The target is an alpha/beta fold hydrolase from Rhodococcus rhodochrous.

Target sequence: IKPETVHRETFRYGWRATEQQLLSYIEQCVREAETDWLNAGSRPELVRAVMRRTFLRCSDTLYERRPSLDEIAVVSAPDSHAAIYPSVDLYTHLRCPITFVLPDRGFYAQRRDEVQTLVDAAANRELVEISANHNVPMTHPAELAAIVDDVVRRHS

Starting minibinder: SDDNKVFLVVVLMPDGSSLVFIIVKRKGKYYLLPFFVPPDEESRKRFREILRKIEKALEDDDEDDDDFFSFFSSFGSFFSLS

Modelled complex:
């Protein structure tokens, strides 16, 4: 198993790419979503849209994959004592539906009860667990797109 | 209007940061607004202000608000809040 090293190479955070390079990479992500772990409900156009938004123009010819390397450094040094809800005040007043996505492995796996308590505190909240470590949303955009699509369908 | 809706998909990250997808349905169109919210208090305050603006825009049905949602959707990468 090649956990963080393989994920970093696959994730390409801070990668500076030409438009042709980023489009080729995005199409690779679309192909992987079709064959590896998404059912037929995944929409390629949503995967492309989500992936394209992770690239920002940084010069006349180059785009940078976000988050930047500096931003990833924050995620790479987890604080086991951090409040699971540094964002609790973000959700306190919201009445719209909120879906919390929790990877079932990695840092937050042992804090599942804490997340469940947040979800149970209000009727507008739900919890979706995914079979992944903590970096899947940044590196598996097709799986994230499928979750977003499912949420949209269920609340349409 | 009654057709306007907001949904949040929140992915909790190891350091207490969040990857938040705000999904906005407005006038029959869907907008996907992705945000990366670092765990520091300043980033959280900035994100709360963004949430308030989005909720206000949904209540007002203003055409300028359509440009607001289209702007985020069109440029829709993570805003740096760090």
């Amino acid at each position: 198993i090649k956990p963080e090293t393989v994920h970093r190479e696959t994730f390409r955070y801070g990668w500076r790419a030409t438009e042709q390079q980023l489009l080729s990479y995005i199409e690779q992500c679309v192909r992987e979503a079709e064959t590896d772990w998404l059912n037929a409900g995944s929409r390629p156009e949503l995967v492309r849209a989500v992936m394209r938004r992770t690239f920002l123009r940084c010069s006349d010819t180059l785009y940078e994959r976000r988050p930047s390397l500096d931003e990833i450094a924050v995620v790479s040094a987890p604080d086991s004592h951090a409040a699971i809800y540094p964002s609790v005040d973000l959700y306190t007043h919201l009445r719209c539906p909120i879906t919390f996505v929790l990877p079932d492995r990695g840092f937050y796996a042992q804090r599942r009860d804490e997340v469940q308590t947040l979800v149970d505190a209000a009727a507008n909240r739900e919890l979706v667990e995914i079979s992944a470590n903590h970096n899947v949303p940044m590196t598996h955009p097709a799986e994230l797109a499928a979750i977003v699509d499912d949420v949209v369908r269920r609340h349409s | 209007s009654d057709d306007n809706k907001v949904f949040l998909v929140v992915v909790l990250m190891p350091d207490g940061s969040s990857l938040v997808f705000i999904i906005v349905k407005r006038k029959g169109k869907y907008y996907l607004l992705p945000f990366f919210v670092p765990p520091d208090e300043e980033s959280r305050k900035r994100f709360r202000e963004i949430l308030r603006k989005i909720e206000k825009a949904l209540e007002d049905d203003d055409e300028d608000d359509d440009d607001f949602f289209s702007f985020f959707s069109s440029f829709g990468s993570f805003f740096s809040l760090s």

Every structure and change in binding described here is computed, not measured.

## Round 1: L8G, P14D, F21A

Do L8G, P14D and F21A together weaken the starting binder? Prediction: yes, greatly.

Binder L8 lies against target Y91 and I98, P14 against P78, F107 and H134, and F21 against L144. Without these nonpolar side chains the binder cannot be placed reliably, though no single mutation can be blamed. The starting design remains the template, the best design so far, on which each round builds.

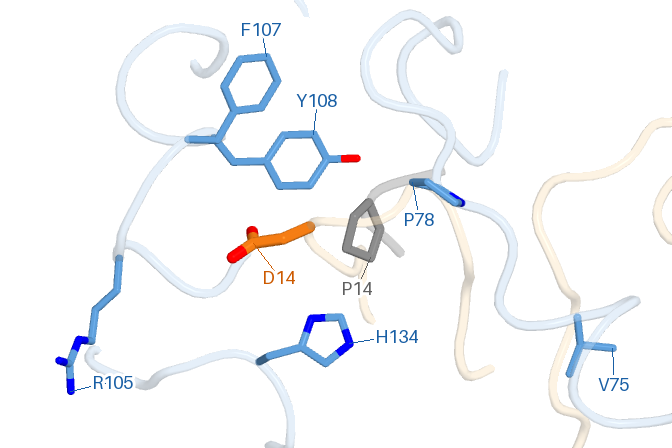
P14D near target P78, F107 and H134, with the old side chain gray, the new one orange and target residues blue. The close-ups each come from a single predicted structure, whose polar contacts are dashed; the text counts only contacts that most of the models share.

## Round 2: V9Y

How should V9Y bind relative to the template? Prediction: likely far worse.

Binder V9, on the first strand, rests on V151 in a target helix. The variant has no dependable placement, perhaps because tyrosine is too large for that space. Valine stays.

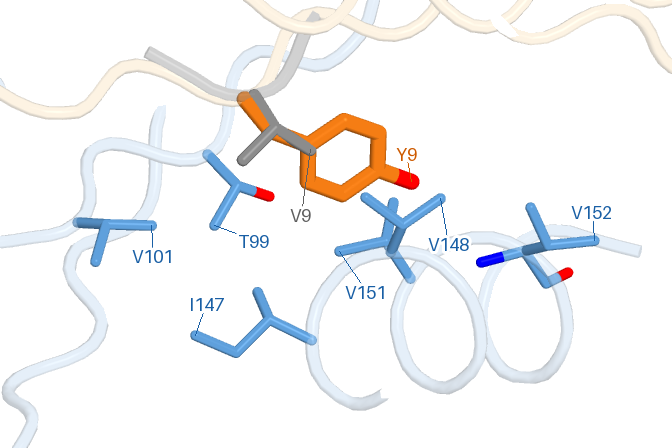
V9Y overlaid on the earlier pose, near target I147, V148 and V151.

## Round 3: L12Y, P14I, G16P

Do L12Y, P14I and G16P make the complex less stable? Prediction: no, stability is about the same.

Binder Y12 keeps leucine's contacts with target F100, Y108 and V115 and adds Y85, P86 and L102. I14 trades proline's packing for a backbone hydrogen bond to target H134, while P16 only grazes the surface. The binder shifts and loses contact at target C96, P137 and V75, possibly cancelling the gains. The template stands.

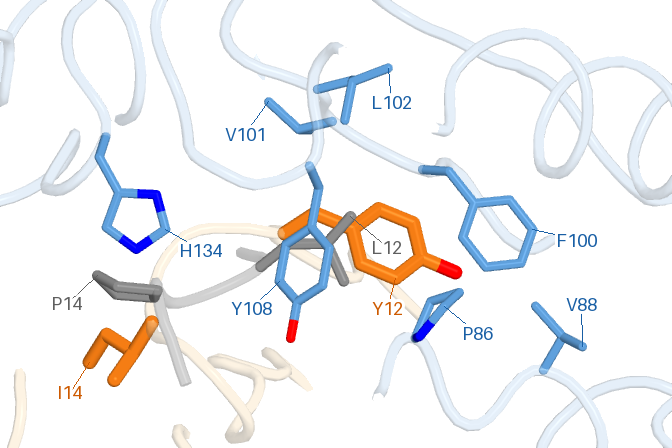
L12Y and P14I near target F100, Y108 and H134, with the old binder overlaid on the new pose.

## Round 4: L12K, P34K, R48E

Can the L12K, P34K, R48E variant out-bind the template? Prediction: no, it falls short.

Binder K12 exchanges leucine's partners for target L102, K34 loses target R53, and E48 still touches target L90. The binder also shifts. A charge in the nonpolar site at position 12 is a plausible cost, but is not tested alone. All three are dropped.

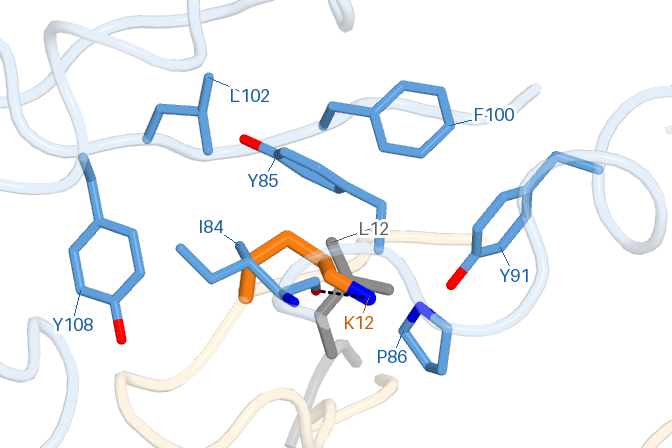
L12K near target F100, L102 and Y108.

## Round 5: L12A

Does L12A make this a weaker binder? Prediction: yes, weaker.

Alanine merely brushes target I84 and V101, giving up F100, Y108 and V115 as the binder moves. It seems too short to fill the site, so leucine stays.

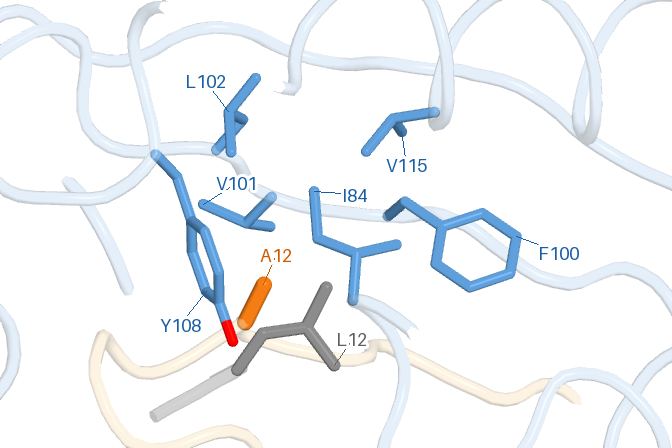
L12A near target F100, Y108 and V115.

## Round 6: L8F, L12H, F78W

What is the expected effect of L8F, L12H and F78W? Prediction: binding is likely impaired.

Both binder leucines are well packed in the template, whereas F78 hardly reaches target R53. The variant's position is uncertain, so contacts cannot separate the three effects. None is kept.

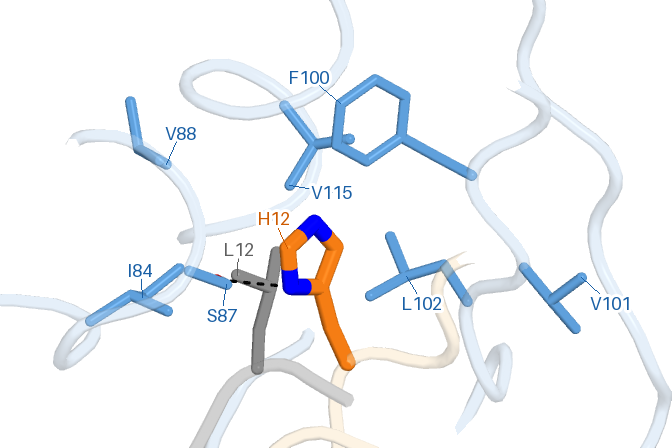
L12H near target F100, L102 and V115.

## Round 7: F79Y

Does F79Y destabilize the association? Prediction: no, it becomes more stable.

Neither ring at this binder loop position touches the target consistently, and binder M13 loses its contact with target V75. The contacts do not explain the gain. F79Y joins the template.

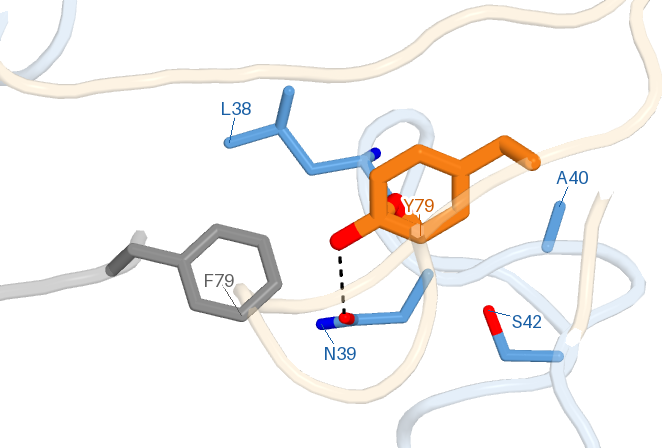
F79Y with target L38, N39 and S42, the old binder overlaid on the new pose.

## Round 8: G16D

Can G16D out-bind the new template? Prediction: no, it ties.

The aspartate, on the second strand, leans on target P86, and binder S18 and L19 pick up target Y91 and R53. However, binder D15 now sits near target E71, and repulsion between the acids may offset the additions. Glycine stays.

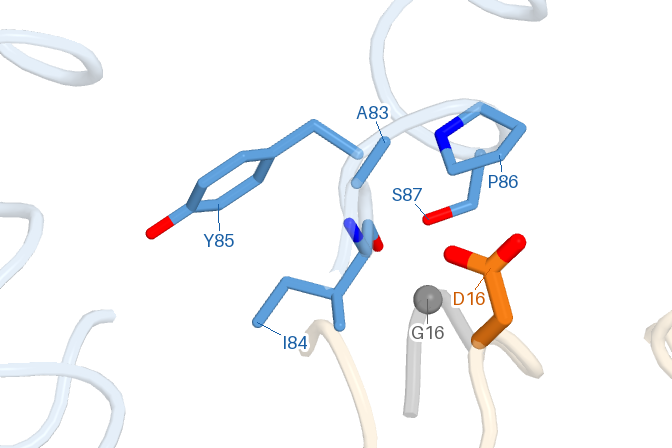
G16D near target A83, P86 and S87.

## Round 9: L51A

Does L51A weaken binding? Prediction: no, it is essentially unchanged.

This binder helix position touches target L94 with either side chain, suggesting that leucine's length is dispensable. The mutation is not adopted.

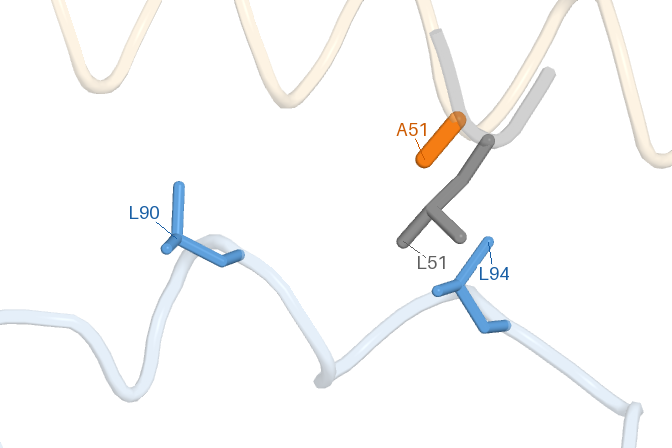
L51A beside target L90 and L94.

## Round 10: L8Q

How is L8Q expected to compare with the template? Prediction: binding is likely much impaired.

Binder L8 nestles among target Y91, C96 and I98 while its backbone hydrogen-bonds to P97 and T99. Glutamine leaves no trustworthy pose, probably because its polar amide suits this greasy site poorly. Leucine stays.

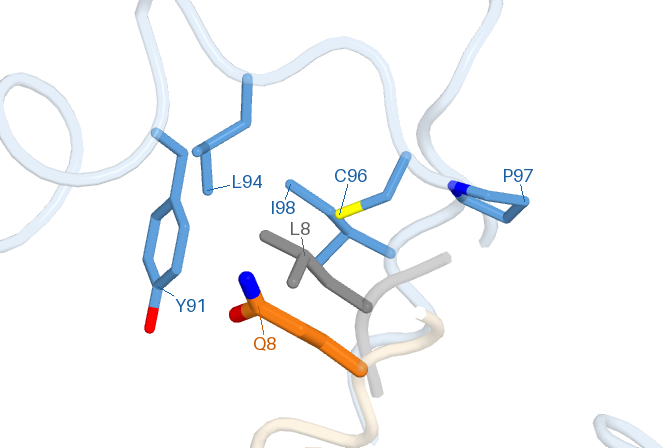
L8Q near target Y91, C96 and I98.

## Round 11: L12Q

Does L12Q make the complex less stable? Prediction: yes, less stable.

Glutamine hydrogen-bonds to the backbone of target I84 and touches Y85 and Y108, but loses F100 and V115. The new bond apparently cannot repay the lost hydrophobic packing, and the template is unchanged.

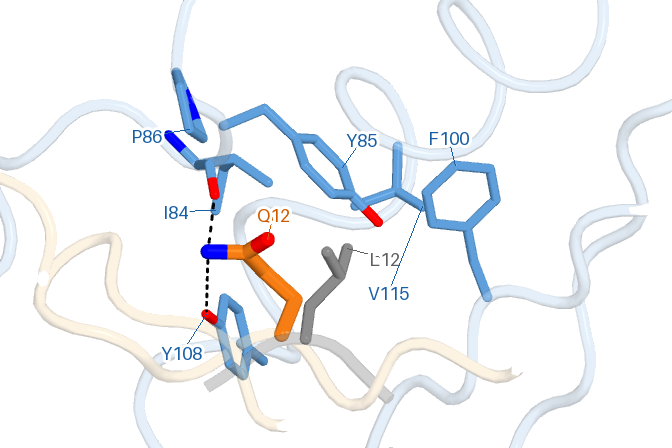
L12Q near target I84, Y85, F100 and Y108.

## Round 12: L8R

Can L8R bind more tightly than the template? Prediction: no, it falls far short.

Arginine brings a long, charged side chain to where leucine meets target Y91, C96 and I98, and no reliable binding mode emerges. Together with the glycine, phenylalanine and glutamine variants, this suggests that both size and hydrophobicity matter here. L8 is retained.

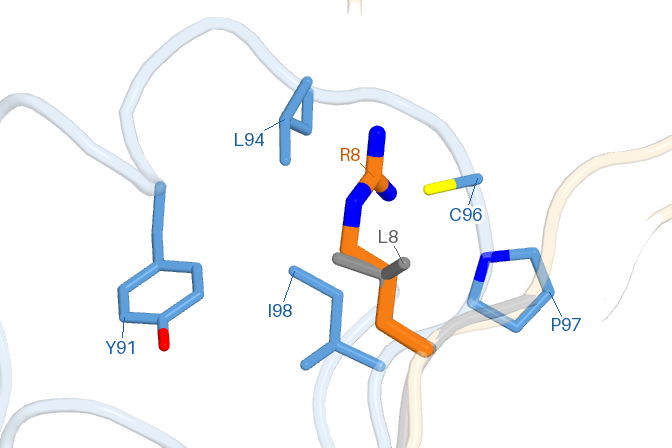
L8R overlaid on the earlier pose, near target Y91, C96 and I98.

## Round 13: R48L

Does R48L make this a weaker binder? Prediction: no, a stronger one.

In the binder helix, R48 forms a salt bridge with target D89 and touches L90. Leucine gives up the bridge and keeps L90, while binder F36 gains target L56 and I23 loses target V148. Exposed salt bridges often contribute little, so a nonpolar partner for L90 may be worth more. R48L is carried forward.

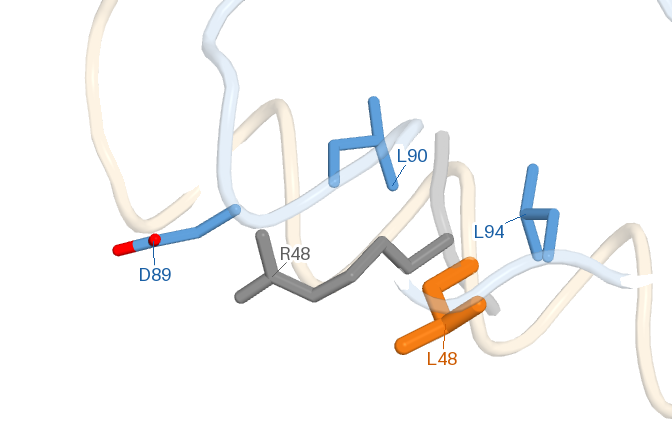
R48L beside target D89, L90 and L94.

## Round 14: V10A, E49K, L51I

What should V10A, E49K and L51I do to binding? Prediction: likely improve it.

Binder A10 keeps valine's contacts with target Y91 and F100 and its backbone bonds to T99 and V101. I51 still meets target L94, and position 49 makes no lasting contact either way. Elsewhere, binder V6 gains target C96, L48 reaches H93, and R44 forms a salt bridge with D89. The helix may sit better, though no mutation can take sole credit. All three enter the template.

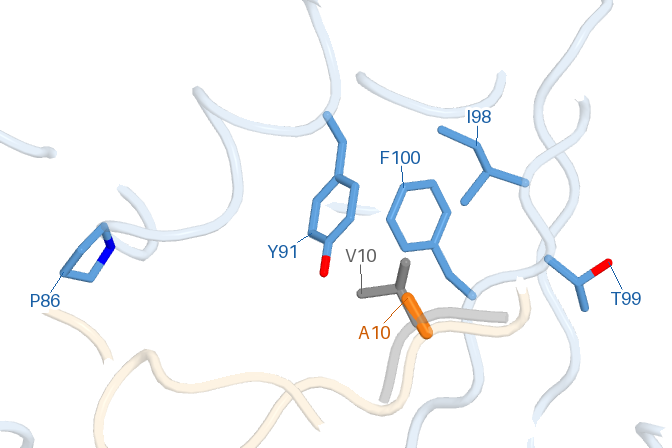
V10A near target Y91, T99 and F100.

## Round 15: F7P, S18H, Y30H

Do F7P, S18H and Y30H destabilize the complex? Prediction: yes, severely.

Binder P7 still touches target P97 and H155, and H18 keeps a hydrogen bond to target Y91. H30 retains target V152 but loses tyrosine's hydrogen bonds to H155 and S156, and the binder shifts. Those losses or the proline in a strand could be responsible. None is adopted.

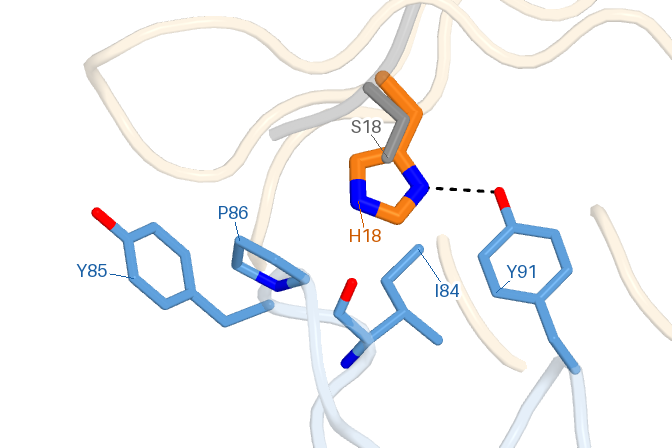
S18H near target Y85, P86 and Y91, with the old binder overlaid on the new pose.

## Round 16: F7P

Can F7P alone out-bind the template? Prediction: no, it falls far short.

Proline keeps target H155 but loses P97, and neighbouring binder V6 again loses target C96. With its constrained backbone and missing amide hydrogen, proline probably distorts the strand, which could also be enough to explain the previous round. Phenylalanine stays.

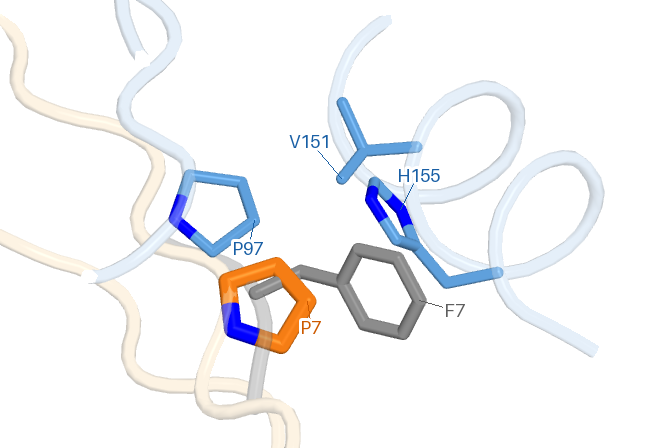
F7P near target P97, V151 and H155.

## What this target wants

The best design comes from round 14. It carries V10A, R48L, E49K, L51I and F79Y and is predicted to bind far better than the start.

Final sequence: SDDNKVFLVAVLMPDGSSLVFIIVKRKGKYYLLPFFVPPDEESRKRFLKIIRKIEKALEDDDEDDDDFFSFFSSFGSFYSLS

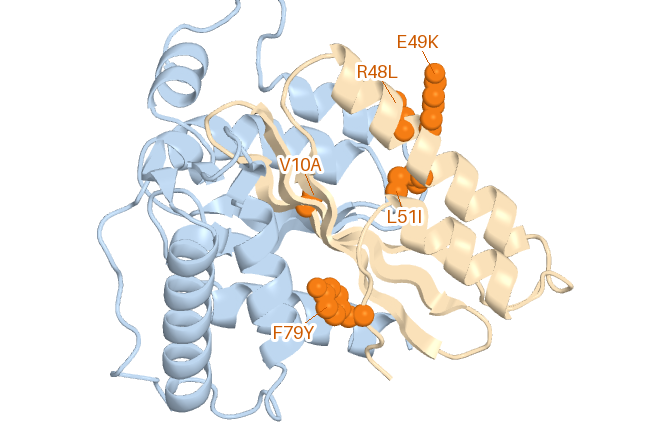
The final complex, with the target pale blue, the binder pale orange and side chains that differ from the start as orange spheres.

The predictions favor a binder strand that pairs, through the backbone of positions 8 and 10, with target P97, T99 and V101. On that strand they favor phenylalanine at 7, compact valine at 9, leucine at 8 against target C96 and I98, and a sizeable hydrophobic residue at 12 against target F100 and V115. Alanine at 10 and tyrosine at 12 are accommodated, at least alongside other mutations.

Beside the strand, the modelled interface uses nonpolar binder residues 47, 48 and 51 to cover target L90, H93 and L94, with leucine preferred to arginine at 48 and some freedom of size at 51. Binder F21, I23 and Y30 line the target's last helix. Tyrosine is favored at binder position 79 and touches target A49 in the final model, though why it helps is unclear.

The predictions argue against proline at binder position 7, a bulky ring at 9, polar or charged replacements for the leucines at 8 and 12, and shrinking the side chain at 12.